The target is an AsnC family transcriptional regulator from Actinomycetota.

Target sequence: MSVHSYVLVQCAVGQAAAVAETVRALPGVIKAETVTGPYDVIVEVEAGTIDELGRLIIGQLQQVPGITNNVTCPVVRL

Starting antibody Fv, numbered sequentially along each chain: VH: EVTLKESGPALVKPTQTLTLTCTFSGFSLSTTGVFVGWIRQPPGKALEWLANIYPADIKLYNPSLKNRLTISKDTSKNQVVLTMTNMDPVDTATYYCARGYKDRIVVWGQGTMVTVSS VL: DIQMTQSPSSLSASVGDRVTITCLASEDVGYLLAWYQQKPGKAPKLLIYATDKLQSGVPSRFSGSGSGTDYTLTISSLQPEDFATYYCQQLFSLPWTFGGGTKVEIK

Predicted complex (target, then binder):
Amino acid sequence: MSVHSYVLVQCAVGQAAAVAETVRALPGVIKAETVTGPYDVIVEVEAGTIDELGRLIIGQLQQVPGITNNVTCPVVRL
Amino acid sequence: EVTLKESGPALVKPTQTLTLTCTFSGFSLSTTGVFVGWIRQPPGKALEWLANIYPADIKLYNPSLKNRLTISKDTSKNQVVLTMTNMDPVDTATYYCARGYKDRIVVWGQGTMVTVSS
Amino acid sequence: DIQMTQSPSSLSASVGDRVTITCLASEDVGYLLAWYQQKPGKAPKLLIYATDKLQSGVPSRFSGSGSGTDYTLTISSLQPEDFATYYCQQLFSLPWTFGGGTKVEIK
């Protein structure tokens, strides 16, 4: 069983496109799109467990220069 | 047919700065998902990842070496350059550049041996 | 940093043998694991990525398996060209780290 999550990403001024393109190239990232609104990029990630998901975000996503904040939104199946 | 070739000095003295150039062909460092990275292998020891550079000019560095490494690219020349400051004998290794894609390092250069000694 | 421990460090085998190499991660690396082959004086060559996905052009006698912290490379029937050193690599967390290698030698 896998855990899917969206990650809402805020970027430094002018960095949204570069961040989105690079994040798409990271292992474990399914999708990354630039968006309008209070966040600049929405990322879709997948992992085997919620703990793996958190460590993937910290160990890869958060290491990308230009990211100023992120919020993890795990997908729930109701 | 993807190829990469490393060039630079074979011998460097302690404290000097190492500059290595990766010249590649058969791909463009403008395609989404592609990156060029540097990996080194000390004689008889494990491979160590150093840095990646991505098309959007975002750079990722091994945290243990981040203060000593600079990676850059010139896409018009199909080149990636790695600079490593304050070389020490423990940095003696074969240095590889490589083309990767997302979750894998796909094609490696032949490598260049760099010896650091006084 | 995630430490990757390979075992055995070396093994001797004959052509036709089934060879199994293991890779143990100090933390769960969530399927993001690759295997490389390196012959003396040559650069590493990618065999397997994402635990079990065979790289294009790699013979089907190579296979990978595992999950979490425990991963395995299997060569179902060893061929003369397979005598080499094999490395695992995790791509789950930066810095990406490699195992110490497993040398497969002719018996």
């Amino acid at each position: 069983m896998s855990v899917h999550s969206y990650v809402l990403v805020q970027c430094a001024v002018g960095q949204a496109a570069a961040v989105a393109e690079t994040v798409r190239a990271l292992p474990g990232v399914i999708k990354a799109e630039t968006v309008t609104g209070p966040y600049d990029v929405i990322v879709e990630v997948e992992a085997g467990t919620i703990d793996e998901l958190g460590r993937l975000i910290i160990g890869q996503l958060q290491q990308v220069p230009g990211i100023t904040n992120n919020v993890t939104c795990p997908v729930v199946r109701l | 047919e993807v190829t990469l070739k490393e060039s630079g000095p074979a011998l460097v003295k302690p404290t000097q700065t190492l500059t290595l150039t990766c010249t590649f062909s058969g791909f463009s460092l403008s395609t989404t998902g592609v990156f060029v990275g540097w990996i080194r292998q000390p004689p008889g020891k494990a491979l160590e990842w150093l840095a990646n550079i991505y098309p959007a000019d975002i750079k990722l560095y091994n945290p243990s070496l981040k203060n000593r490494l600079t990676i850059s690219k010139d896409t018009s020349k199909n080149q990636v350059v790695l600079t490593m400051t304050n070389m020490d004998p423990v940095d003696t290794a074969t240095y590889y550049c490589a083309r990767g894609y997302k979750d894998r390092i796909v094609v490696w250069g032949q490598g260049t041996m760099v010896t650091v000694s006084s | 940093d995630i430490q990757m421990t390979q075992s055995p460090s070396s093994l001797s085998a004959s052509v036709g043998d089934r060879v199994t190499i293991t890779c143990l991660a100090s933390e769960d690396v969530g399927y993001l694991l690759a295997w490389y082959q390196q012959k003396p004086g040559k650069a590493p060559k990618l065999l397997i990525y994402a635990t079990d996905k065979l790289q294009s052009g790699v013979p089907s006698r190579f296979s990978g398996s595992g999950s979490g912290t425990d991963y395995t490379l299997t060569i179902s029937s060893l061929q003369p060209e397979d005598f080499a050193t094999y490395y695992c690599q995790q791509l789950f967390s930066l810095p990406w780290t490699f195992g110490g290698g497993t040398k497969v030698e002719i018996k």

Every structure and binding outcome here is computed, not measured in an experiment.

Round 1 makes the swap VL F92V in CDR-L3. VL Phe92 rests against target Glu52, Arg55 and Leu56, and its backbone hydrogen-bonds to target Gln60. Does the swap damage binding?

Prediction: It doesn't; binding improves. Valine keeps all these contacts, while VL Asp28 trades target Glu52 and a salt bridge with Arg55 for Thr49 and Asp51. A compact side chain may fit here more easily than a ring. This design becomes the parent, the best so far and the basis for comparison.

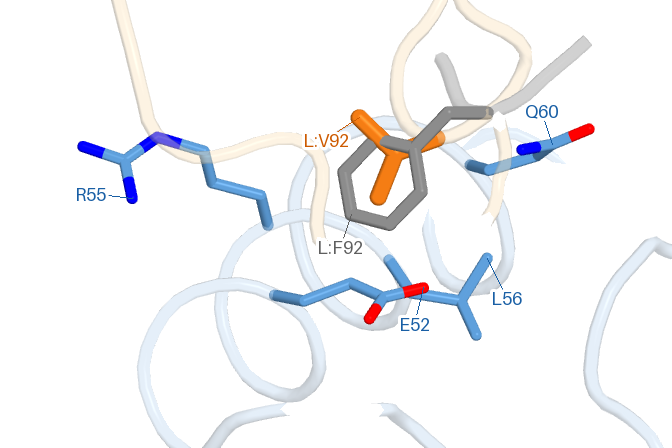
VL F92V, with the old side chain gray, the new one orange, and target Glu52, Arg55, Leu56 and Gln60 blue. Only one of the repeated predictions is pictured each time, with dashes for its possible hydrogen bonds; the description keeps to bonds found in a majority of the models.

In round 2, say we introduce VL S93L, where serine only grazes target Arg55, Gly59 and Gln60. Gain, loss, or no real change?

Prediction: A large loss. Leucine settles against target Gly59, but VL Trp96 loses its packing against target Gln60. The extra bulk may disturb how CDR-L3 sits. The parent stays.

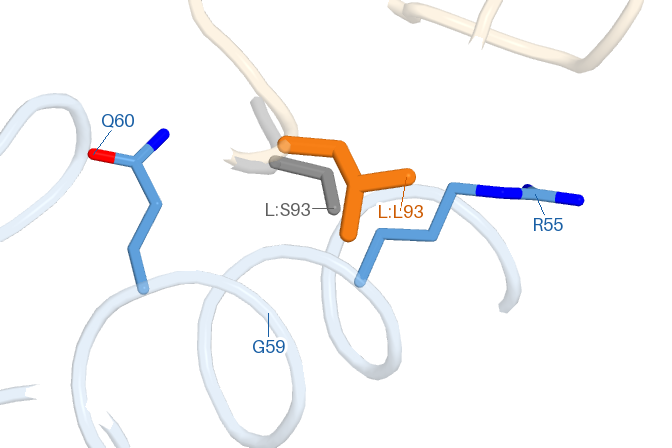
VL S93L beside target Arg55, Gly59 and Gln60.

Round 3 takes VH Lys102 in CDR-H3, which touches target Ala25, and VL Val92, which meets target Glu52, Arg55, Leu56 and Gln60. Verdict on VH K102G + VL V92L?

Prediction: Strongly detrimental. Glycine hardly reaches the target, leucine lacks the Glu52 contact, and VH Tyr54 and VH Ile58 lose some packing. A looser VH grip could be responsible, but we cannot separate the swaps. Neither is kept.

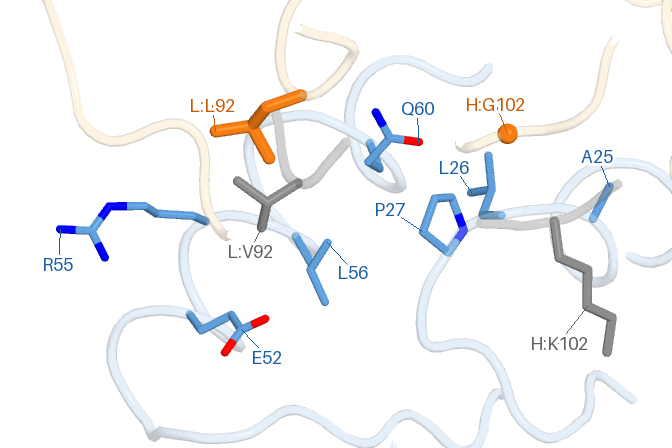
VH K102G + VL V92L, with target residues including Ala25, Pro27, Glu52, Arg55 and Leu56.

Round 4 tries VL W96K. This CDR-L3 tryptophan lies against target Pro27 and Gln60 and hydrogen-bonds to the latter. Does the swap harm binding?

Prediction: It does; binding suffers badly, and the parent stands. The variant has no reliable modelled pose, so its contacts are unknown. A flexible, charged lysine is plausibly a poor substitute for a broad ring lying against proline.

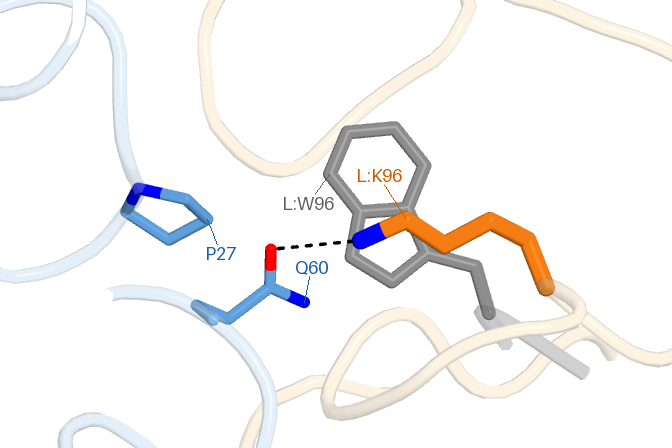
VL W96K with target Pro27 and Gln60.

For round 5, suppose we make VL L91Y in CDR-L3, where the leucine's backbone hydrogen-bonds to target Gln60. Do we gain, lose, or stay level?

Prediction: We lose heavily, so leucine stays. This variant cannot be placed on the target with confidence, leaving no contacts to explain the result. One possibility is that the site cannot accommodate tyrosine's polar hydroxyl.

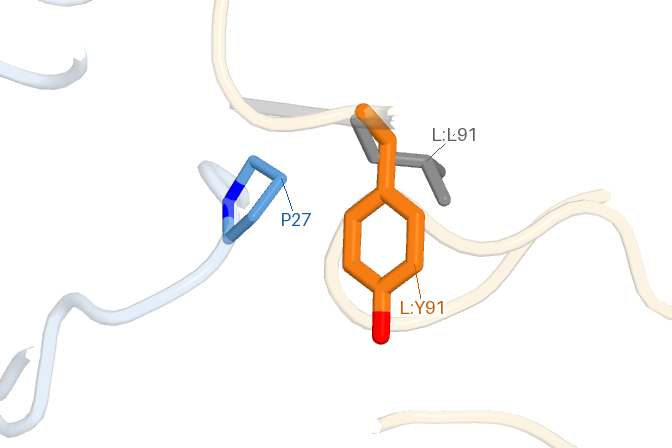
VL L91Y, laid onto the parent's pose, beside target Pro27.

Round 6 moves to CDR-L1. VL Tyr31 touches target Ala47 and Gly48, hydrogen-bonds to the backbone of Glu46, and bonds through its own backbone to Glu52. Verdict on VL Y31K?

Prediction: Neutral. Lysine keeps only the backbone bond to target Glu52. Since the ring's contacts vanish at no clear cost, they probably contribute little. The parent is unchanged.

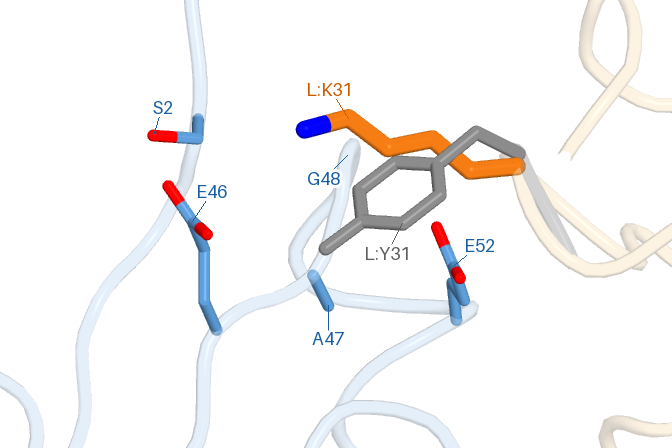
VL Y31K with target Ser2, Glu46, Ala47, Gly48 and Glu52.

Round 7 brings VH Y54R + VH L60G in CDR-H2. VH Tyr54 leans on target Thr22 and Ala25, while VH Leu60 merely brushes target Leu26, Gln63, Val64 and Pro65. Does the pair damage binding?

Prediction: It does, severely, and both swaps are dropped. No trustworthy pose emerges. Removing a ring from the small side chains of this target helix may cost packing, and glycine may loosen the binder's backbone, but the blame cannot be divided.

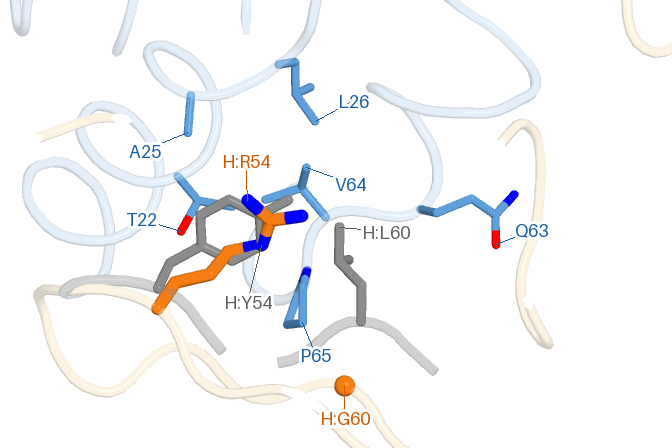
VH Y54R + VH L60G with target Thr22, Ala25, Leu26, Gln63, Val64 and Pro65.

In round 8, say we build VL E27W + VL D28S into CDR-L1. VL Glu27 lies against target Arg55 and forms a salt bridge with it. VL Asp28 hydrogen-bonds to target Thr49 and sits against Asp51, another negative charge. Gain, loss, or no real change?

Prediction: Gain, and this design is the new parent. Tryptophan rests on target Arg55, as does framework residue VL Ile2, while serine and the VL Gly30 backbone hydrogen-bond to target Glu52. Aromatic rings pair well with arginine, which may offset the lost salt bridge, and neutral serine probably eases repulsion near the target's acids. The credit belongs to the pair, since neither swap is tested alone.

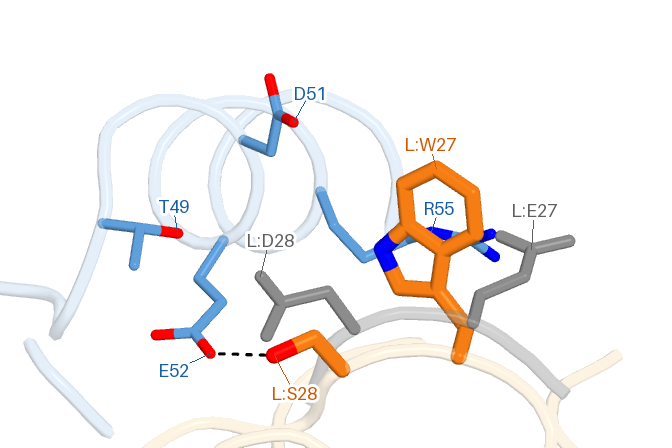
VL E27W + VL D28S with target Thr49, Asp51, Glu52 and Arg55.

Round 9 alters VH Tyr54, which covers target Thr22 and Ala25, and VL Leu91, which now touches target Pro27 besides its backbone bond to Gln60. Verdict on VH Y54A + VL L91Q?

Prediction: Strongly detrimental, so the parent holds. Glutamine preserves leucine's contacts, whereas alanine scarcely reaches target Thr22 and leaves Ala25. The missing ring is the more visible suspect, though a polar amide against target Pro27 could also hurt.

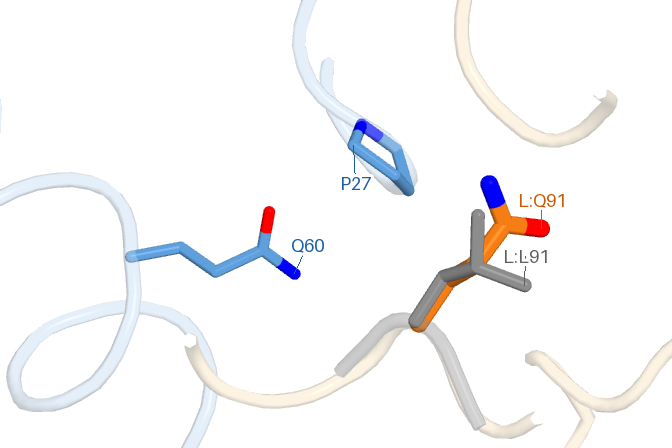
VL L91Q beside target Pro27 and Gln60.

Round 10 tries VL L91F, replacing the same leucine that meets target Pro27 and Gln60. Does this weaken binding?

Prediction: It doesn't; binding is stable, and the parent is retained. Phenylalanine keeps both contacts. VH Lys102 gains a hydrogen bond to the backbone of target Val29, while VH Asp103 leaves target Pro27. A ring apparently fits, which points to the hydroxyl as tyrosine's problem in round 5.

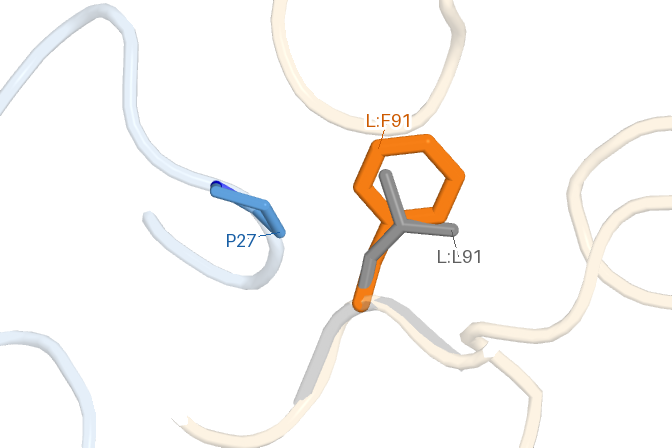
VL L91F beside target Pro27.

For round 11, suppose we introduce VL Y31R, where the parent's tyrosine now rests only on target Glu46. Is binding better, worse, or much the same?

Prediction: Much the same, and the swap is not carried forward. Arginine finds no lasting contact despite the nearby glutamate, and the bond from VL Gly30 to target Glu52 disappears. As with lysine, positive charge here seems to earn nothing.

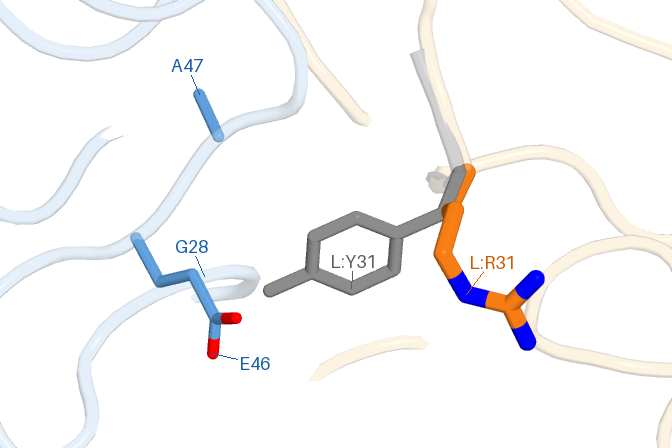
VL Y31R with target Gly28, Glu46 and Ala47.

Round 12 returns to VL Val92, which now sits against target Arg55 and Leu56 with its backbone bonded to Gln60. Verdict on VL V92Y?

Prediction: Detrimental, so valine stays. Tyrosine keeps those contacts, touches target Glu52, and adds hydrogen bonds to the backbones of Glu52 and Leu56. However, VL Gly30, Ser93 and Leu94 lose their respective contacts with target Glu52, Arg55 and Gln60. As with the original phenylalanine, a ring here may cost its neighbours more than it contributes.

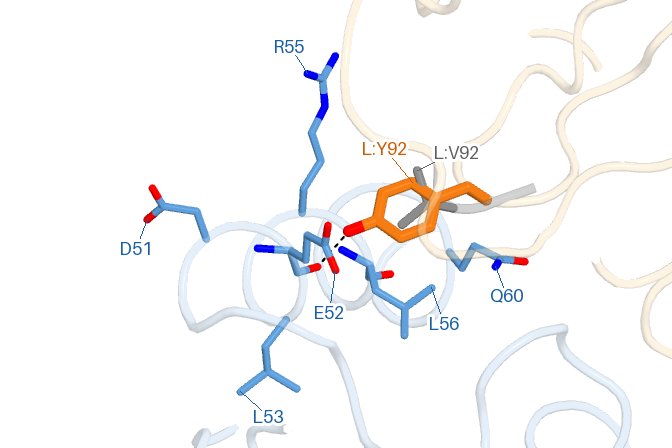
VL V92Y with target Asp51, Glu52, Leu53, Arg55, Leu56 and Gln60.

Round 13 combines VH A56K + VL W96M. VH Ala56 in CDR-H2 touches target Ala18 and bonds through its backbone to Glu21, while VL Trp96 holds target Pro27 and Gln60. Does the combination damage binding?

Prediction: It does; binding suffers, and the parent remains. Lysine forms a salt bridge with target Glu21, but methionine only skims target Gln60, and VL Val92 loses its backbone bond to that residue. Losing the tryptophan probably outweighs any benefit of the new charge pair, although neither swap is isolated.

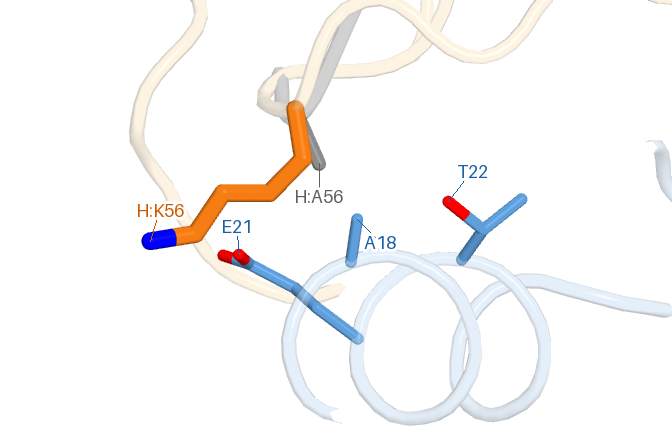
VH A56K with target Ala18, Glu21 and Thr22.

In round 14, say we make VH P55M + VL W96R. VH Pro55 in CDR-H2 hardly meets target Glu21, and VL Trp96 lies on target Pro27 and Gln60, hydrogen-bonding to the latter. Gain, loss, or no real change?

Prediction: A large loss, and neither swap is kept. Methionine reaches target Glu21. Arginine retains the Pro27 contact and the hydrogen bond but no longer packs against Gln60. That bond may be worth little without the ring, though removing proline could also unsettle CDR-H2.

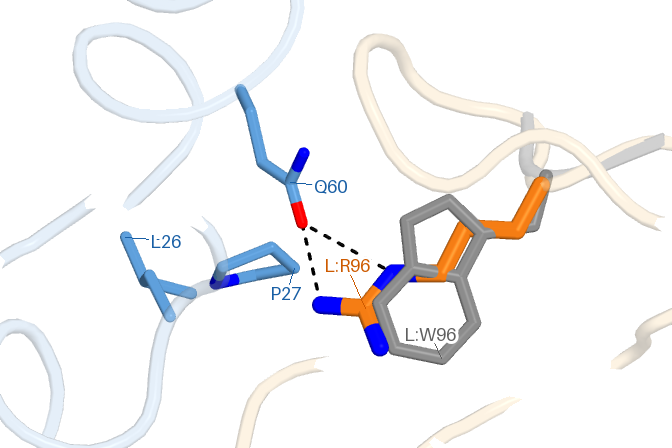
VL W96R with target Leu26, Pro27 and Gln60.

Round 15 changes VH Tyr54, which lies over target Thr22 and Ala25, and VL Val92, which meets target Arg55, Leu56 and Gln60. Verdict on VH Y54A + VL V92K?

Prediction: Strongly detrimental, leaving the parent in place. The pose is too uncertain to read contacts from. Alanine removes the ring, and lysine would put a positive charge near target Arg55, so either or both could be responsible.

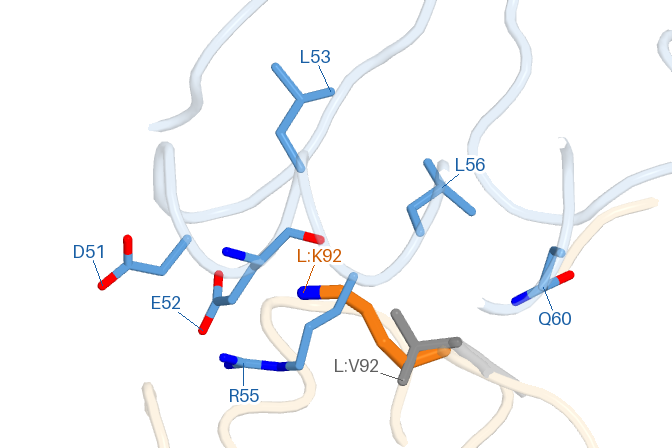
VL V92K with target Asp51, Glu52, Leu53, Arg55, Leu56 and Gln60.

The best design overall comes from round 8 and carries VL E27W + VL D28S + VL F92V. It is predicted to bind far better than the starting Fv, and its interface is modelled with confidence.

Final sequence: VH: EVTLKESGPALVKPTQTLTLTCTFSGFSLSTTGVFVGWIRQPPGKALEWLANIYPADIKLYNPSLKNRLTISKDTSKNQVVLTMTNMDPVDTATYYCARGYKDRIVVWGQGTMVTVSS VL: DIQMTQSPSSLSASVGDRVTITCLASWSVGYLLAWYQQKPGKAPKLLIYATDKLQSGVPSRFSGSGSGTDYTLTISSLQPEDFATYYCQQLVSLPWTFGGGTKVEIK

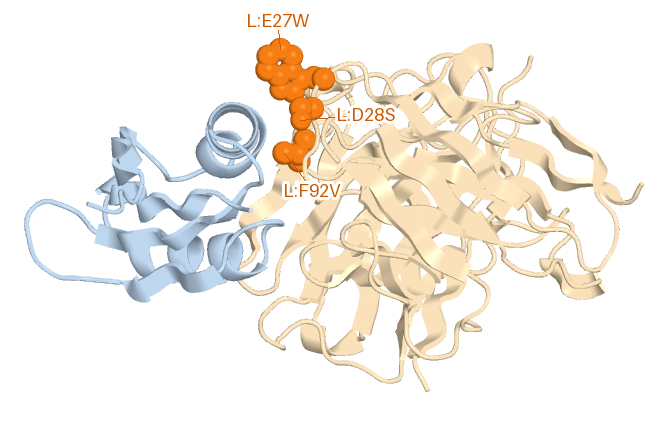
The whole final complex, with the target pale blue, the binder pale orange, and the side chains from VL E27W + VL D28S + VL F92V as orange spheres.

So what does this target want from a binder? The predictions favor a CDR-L3 fitted closely around target Pro27, Gly59 and Gln60. VL Trp96 supplies a broad ring and a hydrogen bond, while VL positions 91, 92 and 94 bond through their backbones. Compact valine does best at VL 92, small serine beats leucine at VL 93, and VL 91 accepts nonpolar leucine or phenylalanine.

In CDR-L1, they favor an aromatic residue at VL 27 against target Arg55, paired with a small, neutral hydrogen-bonding residue at VL 28 near target Asp51 and Glu52. VL 31 tolerates lysine or arginine without benefit. In CDR-H2, VH Ile58 covers a largely nonpolar patch around target Val19 and Val64, though it is never varied. The ring of VH Tyr54 over target Thr22 and Ala25 looks worth keeping, on the evidence of paired swaps only.

The predictions argue against replacing VL Trp96, adding bulk at VL 92 or 93, or putting a polar side chain at VL 91. They also suggest judging any new hydrogen bond or salt bridge against the packing that is lost along with it.